The target was a helix-turn-helix domain-containing protein from Pseudomonas: MSKLVRLTHACLSEIITLSPPYNPLEKLSTREVEVLKWVADGKTGEVIGKVLCVTERTVTHHTVNIMQKLNATNKTAAAVKAALLGII

The starting design was an 83-residue minibinder: SSIEEMVNALLKEFISLIRMIRALVATADDGDEGAQERLEGLLRRLREAYRRLNELNAAANADQDADADDDDDADDDADDDDS

Predicted complex (target, then binder):
Amino acid sequence: MSKLVRLTHACLSEIITLSPPYNPLEKLSTREVEVLKWVADGKTGEVIGKVLCVTERTVTHHTVNIMQKLNATNKTAAAVKAALLGII
Amino acid sequence: SSIEEMVNALLKEFISLIRMIRALVATADDGDEGAQERLEGLLRRLREAYRRLNELNAAANADQDADADDDDDADDDADDDDS
């Protein structure tokens, strides 16, 4: 039991540590989490805009904010980091 | 486009692996004989998926947009909100 938890924690921590550190005080908004979930599903900004009833430009704005808050270089890296953190 | 499709597929696999790992750890309290072996396999796949994602992302960024700015020259200001 504790062995499985330790193995998992060691692996996830190793991966998180390889990525640039982020500021945990900058939490994602509910809308940003929604956008990121669709990004993780492989949807384009155009499709996400249609699903959420906002413009593609608004989706891009959210995506940039997400990347800044998670200190990620691109949206895929942001999705990976969010998945590791349990946000998505 | 083909690189983006591969990135998307790997991203989905990465997230699926995380969910499977968390579920396995949450449910394997009763016996760990096969569970540890399954977990080690899933963790190995997770590390490989992560490595592959980093390789493909580096290729995609070098090809298109290191800062996602190919549509930032767009028609409107960056902080303009249409909603």

The site was largely helical and hydrophobic. Binder helix 1 lay across target A40, T76, A79, V80, A83 and L84, while helix 2 ran along target L4, L7, C11 and I15. Target D41 and E14 formed salt bridges with binder K12 and R47, respectively. All structures and binding outcomes here were computed, not measured.

## Mutant 1: K12→F and I18→A

Introduced into the starting binder, K12→F with I18→A was a large setback for predicted binding. In helix 1, K12 had given target D41 both a salt bridge and a backbone hydrogen bond, whereas phenylalanine, which can supply neither, found no lasting partner. Alanine at 18 kept target A83 but lost L84. Either loss could have mattered, and the starting design stayed.

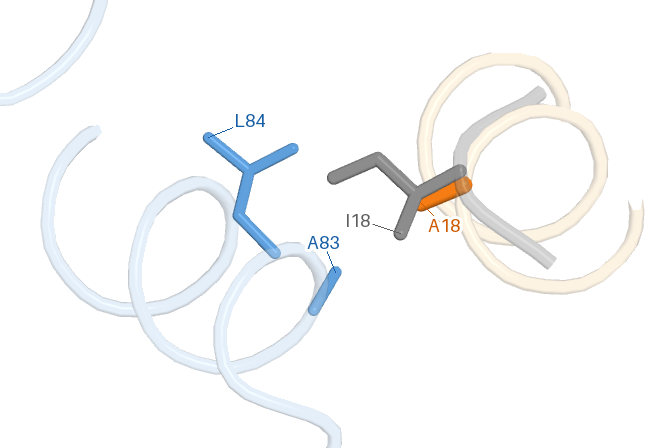
Binder I18→A beside target A83 and L84, with the old side chain gray, the new one orange and target residues blue. These views use one predicted model apiece and draw its polar contacts as dashes; some don't hold up in repeat predictions, and the text doesn't count them.

## Mutant 2: R19→H and D32→N

R19→H with D32→N, compared with the starting design, produced tighter predicted binding. Position 19 in helix 1 only grazed target I88 before and after, and loop position 32 had no persistent partner either way. Binder I18 even loosened its contact with target L84, so the contacts did not explain the gain. This became the best design so far.

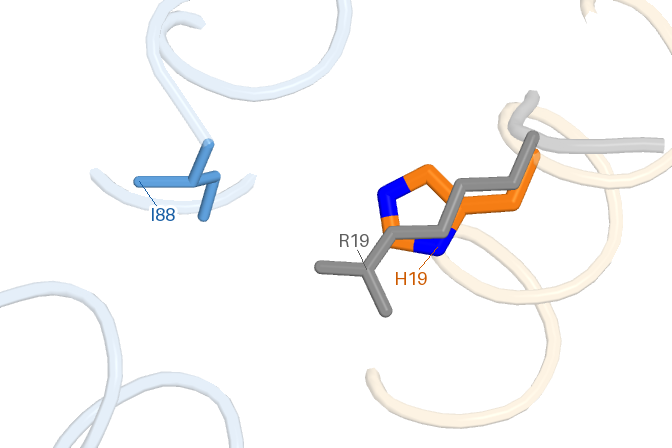
Binder R19→H beside target I88.

## Mutant 3: I18→V and V25→A

I18→V with V25→A, compared with the best design so far, was predicted to roughly preserve affinity. Valine at 18 brushed target A83 and L84, much as isoleucine had. Further along helix 1, alanine at 25 kept target V5 but lost L4. Modest trimming here seemed tolerable, but neither mutation was kept.

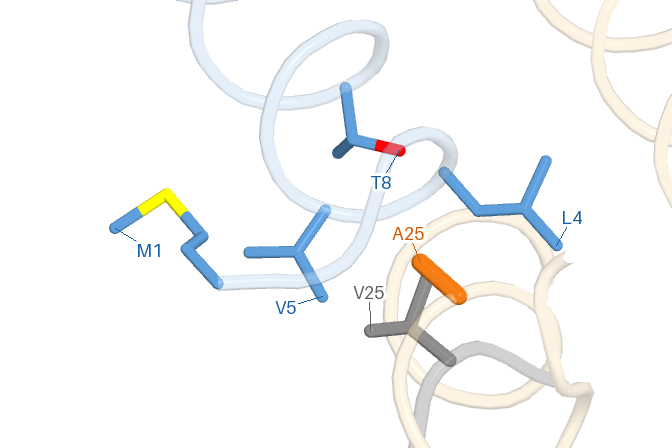
Binder V25→A with target M1, L4, V5 and T8.

## Mutant 4: L11→I and A35→L

What L11→I with A35→L did to predicted binding was reduce it sharply. Binder L11 had nestled among target A40, T76 and A79, while A35 in helix 2 had skimmed target L4. The mutant could not be placed reliably and was dropped. Isoleucine branches nearer the backbone and may have fitted that hollow poorly, though added bulk at 35 could also have been responsible.

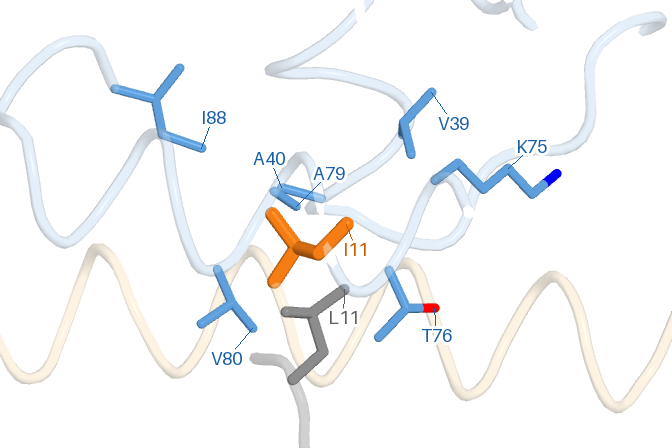
Binder L11→I, laid onto the earlier design's pose, among target V39, A40, T76, A79 and V80.

## Mutant 5: F14→Y and D30→A

In this binder, F14→Y with D30→A was a major setback for modelled binding. Binder F14 had rested against target V80 and L84, and loop residue D30 had hydrogen-bonded to target S2. No dependable complex emerged, and both mutations were discarded. A hydroxyl may have been costly on that nonpolar patch, but alanine also gave up the side chain's hydrogen bonding at 30.

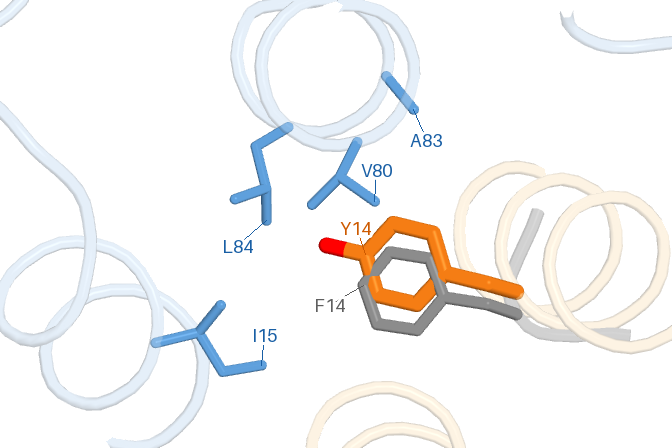
Binder F14→Y with target I15, V80, A83 and L84.

## Mutant 6: V25→Q and R47→L

V25→Q with R47→L produced much looser predicted binding than the best design so far. Binder V25 had covered target L4 and V5, while R47 in helix 2 had lain against target C11 and paired with E14. The mutant's placement was uncertain, and it was set aside. Plausibly, a polar amide suited the greasy patch badly, or the lost charge pair hurt, or both.

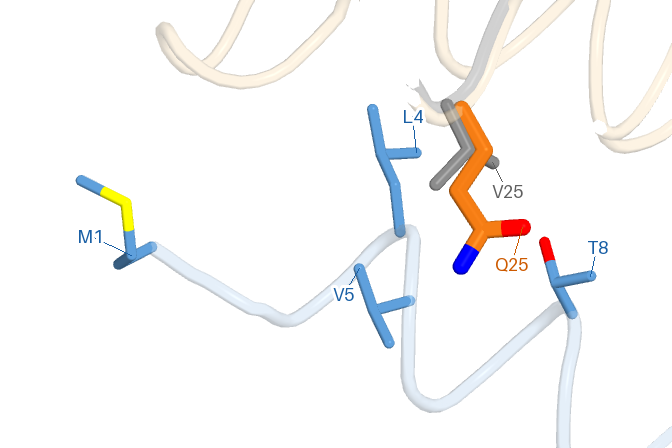
Binder V25→Q with target M1, L4, V5 and T8.

## Mutant 7: V25→A and Q36→L

V25→A with Q36→L was predicted to leave affinity about level. This time alanine reached both target L4 and V5. Q36 in helix 2 had hydrogen-bonded to target K3 and touched K3, L4 and L7, whereas leucine retained only L4. New contacts, from binder D30 to the target K3 backbone and binder I18 to target L84, may have compensated. The best design so far was unchanged.

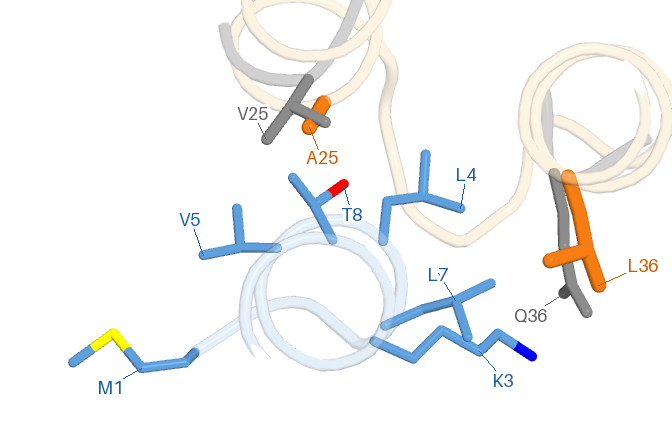
Binder V25→A and Q36→L with target K3, L4, V5 and L7.

## Mutant 8: F14→I and Y50→P

What F14→I with Y50→P did to computed binding was weaken it severely. The two binder rings had shared target V80, with F14 also covering target L84 and Y50 covering target I15. No convincing arrangement was found, and the pair was dropped. Both rings were gone, and proline, lacking a backbone NH, may also have disrupted helix 2.

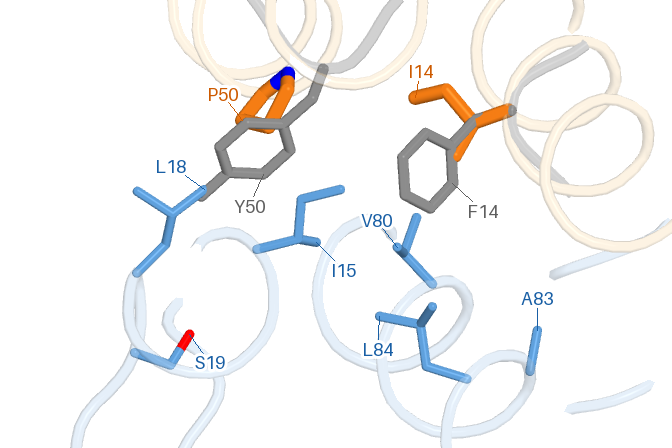
Binder F14→I and Y50→P with target I15, L18, V80 and L84.

## Mutant 9: R47→K and Y50→V

Introduced together, R47→K and Y50→V were a large step back for predicted binding. The complex was too uncertain to read, and neither was kept. Lysine preserved the charge but may not have reproduced arginine's reach to target E14. Valine was probably too short to span target I15 and V80 as tyrosine had.

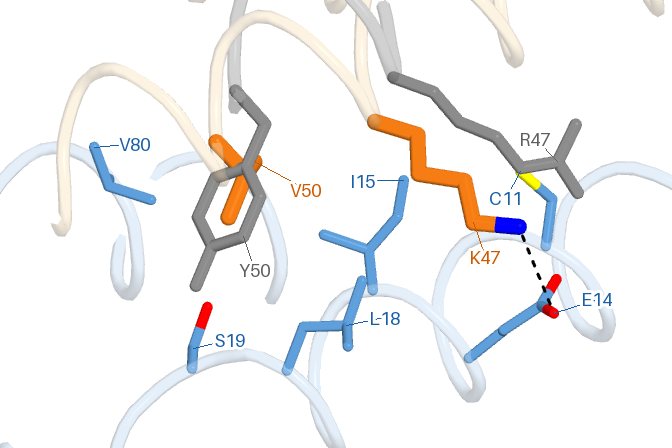
Binder R47→K and Y50→V with target C11, E14, I15 and V80.

## Mutant 10: L11→Y and E40→L

L11→Y with E40→L, against the best design so far, produced far looser modelled binding. The mutant had no trustworthy placement and was discarded. Binder E40 in helix 2 had only grazed target L7, so the likelier cause was a large ring crowding leucine's space among target A40, T76 and A79, although the pairing could not establish that.

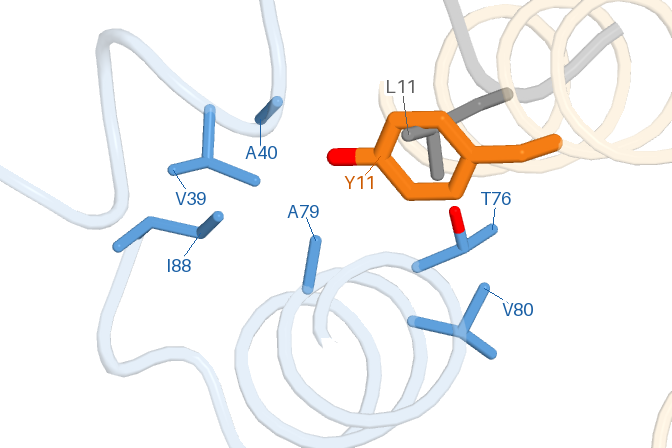
Binder L11→Y among target V39, A40, T76, A79 and V80.

## Mutant 11: V7→R and F14→M

V7→R with F14→M was predicted to reduce affinity greatly. Binder V7, early in helix 1, had leaned on target T76, and F14 on target V80 and L84. The mutant settled into no clear binding mode and was dropped. Arginine may have been too long and charged for valine's spot, and flexible methionine may have been a poor substitute for a flat ring.

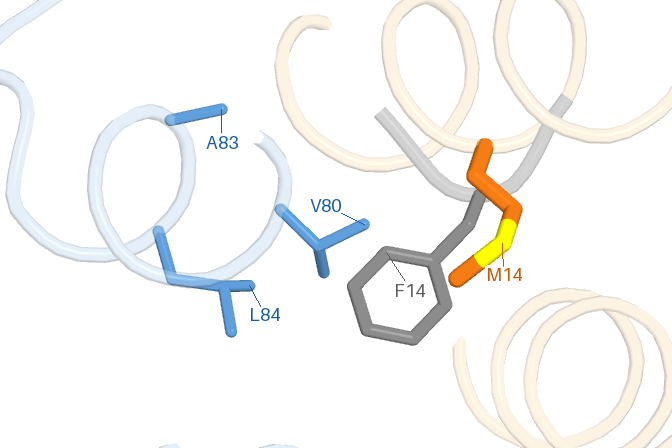
Binder F14→M with target V80, A83 and L84.

## Mutant 12: I21→M and L43→M

What I21→M with L43→M did to predicted binding was improve it. Position 21 in helix 1 moved from target T8 to C11, which position 43 in helix 2 continued to touch. Binder I18 regained target L84 and binder Y50 reached target L18, though binder R47 left C11. Two flexible, unbranched side chains may have fitted around the cysteine better, but neither was tested alone. This became the best design so far.

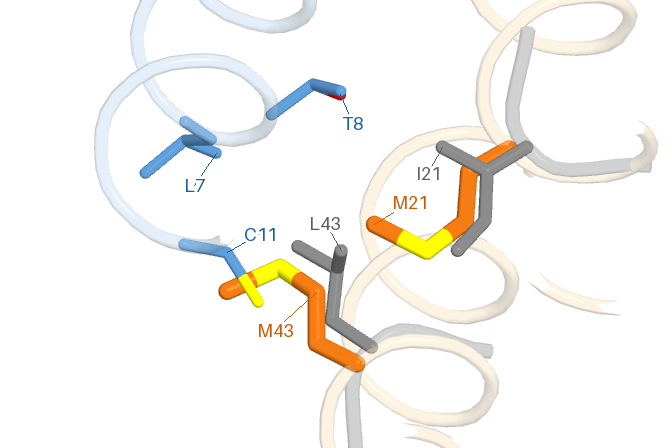
Binder I21→M and L43→M with target L7, T8 and C11.

## Mutant 13: I18→W and A28→N

In the updated binder, I18→W with A28→N was a severe setback for predicted binding. Binder I18 had sat against target A83 and L84, while loop residue A28 had just brushed target L4. The mutant could not be positioned with confidence and was not kept. Tryptophan probably overfilled the space at 18, though an effect on the loop remained possible.

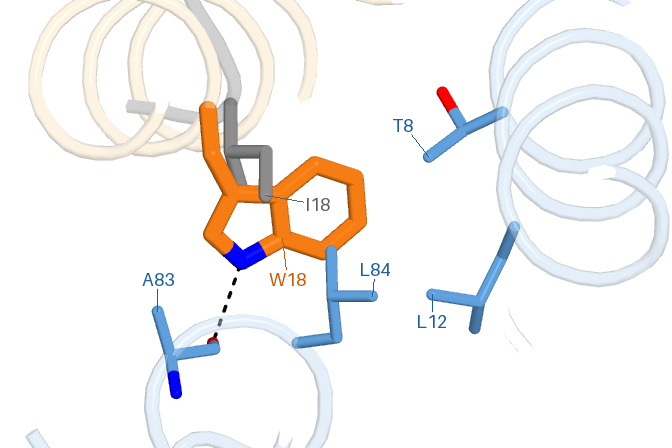
Binder I18→W with target T8, L12, A83 and L84.

## Mutant 14: Q36→I and D72→N

Q36→I with D72→N produced predicted binding roughly equivalent to the best design so far. Isoleucine still touched target K3 but gave up the hydrogen bond, along with target L4 and L7. Binder loop position 72 had no regular partner in either form. Glutamine's contacts seemed to contribute little, and neither mutation was carried forward.

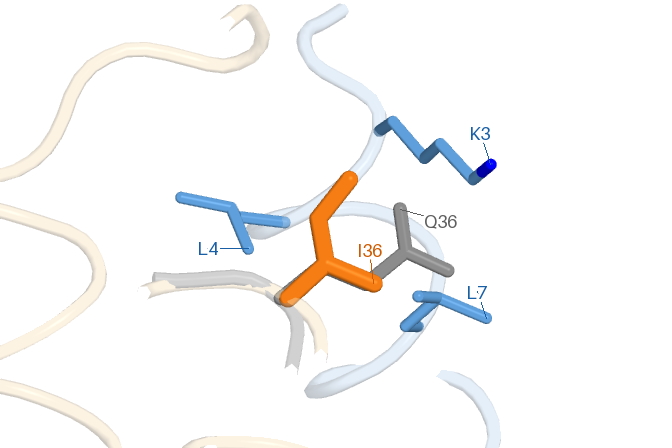
Binder Q36→I with target K3, L4 and L7.

## Mutant 15: Y50→L and N61→F

Y50→L with N61→F was predicted to reduce affinity. Binder Y50 had spanned target I15, L18 and V80, but leucine reached only I15, and binder M21 also lost target C11. Position 61 merely skimmed target N74 either way, so the reduced coverage at 50 was the likelier cause. The pair was dropped.

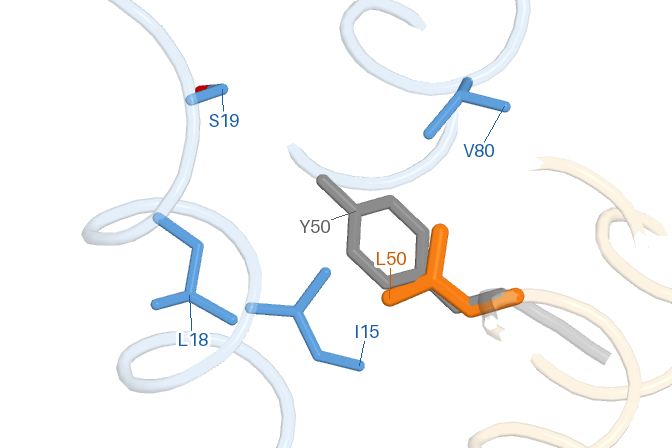
Binder Y50→L with target I15, L18, S19 and V80.

## Mutant 16: K12→R and Q36→L

What K12→R with Q36→L did to predicted binding was essentially nothing. Arginine maintained the salt bridge and backbone hydrogen bond to target D41, though it came near the like-charged target K43. Leucine at 36 again touched only target L4. A positive charge at 12 appeared sufficient to hold those bonds, and neither mutation was adopted.

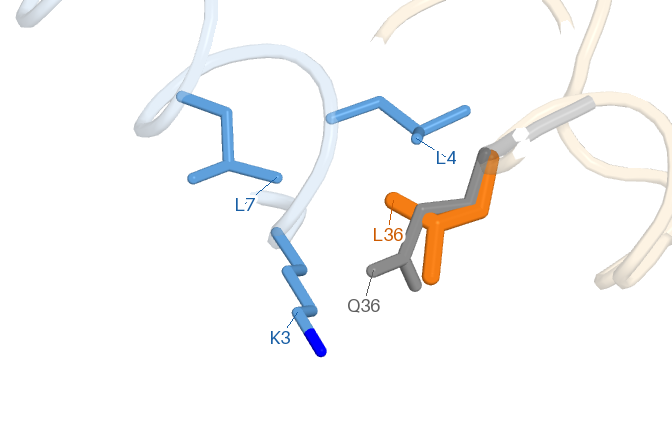
Binder Q36→L with target K3, L4 and L7.

## The final design

Mutant 12 was the best overall, carrying R19→H, I21→M, D32→N and L43→M, with a confidently modelled interface and better predicted binding than the start: SSIEEMVNALLKEFISLIHMMRALVATADDGNEGAQERLEGLMRRLREAYRRLNELNAAANADQDADADDDDDADDDADDDDS

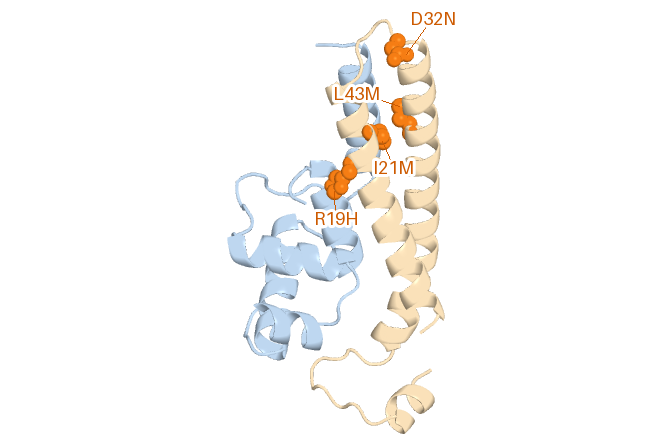
The final complex, with the target pale blue, the binder pale orange and side chains that differ from the start as orange spheres.

## What the target wanted

Because mutations came in pairs, the preferences at single positions were inferences. The predictions favored a closely fitted hydrophobic core: binder L11 against target A40 and A79, F14 on target V80 and L84, and Y50 across target I15, L18 and V80. Every mutant altering one of these was predicted to bind less well, even with conservative replacements.

They also favored a medium aliphatic residue at binder 18, methionines at 21 and 43 around target C11, and a small nonpolar residue at 25. Lysine or arginine at binder 12 suited target D41, and arginine at 47 suited target E14. Position 36 was forgiving, and H19 with N32 helped for reasons the contacts did not reveal.

The predictions argued against large rings at binder 11 or 18, losing the ring at 14 or 50, polar or charged groups at 7, 14 or 25, and removing either salt bridge to target D41 or E14.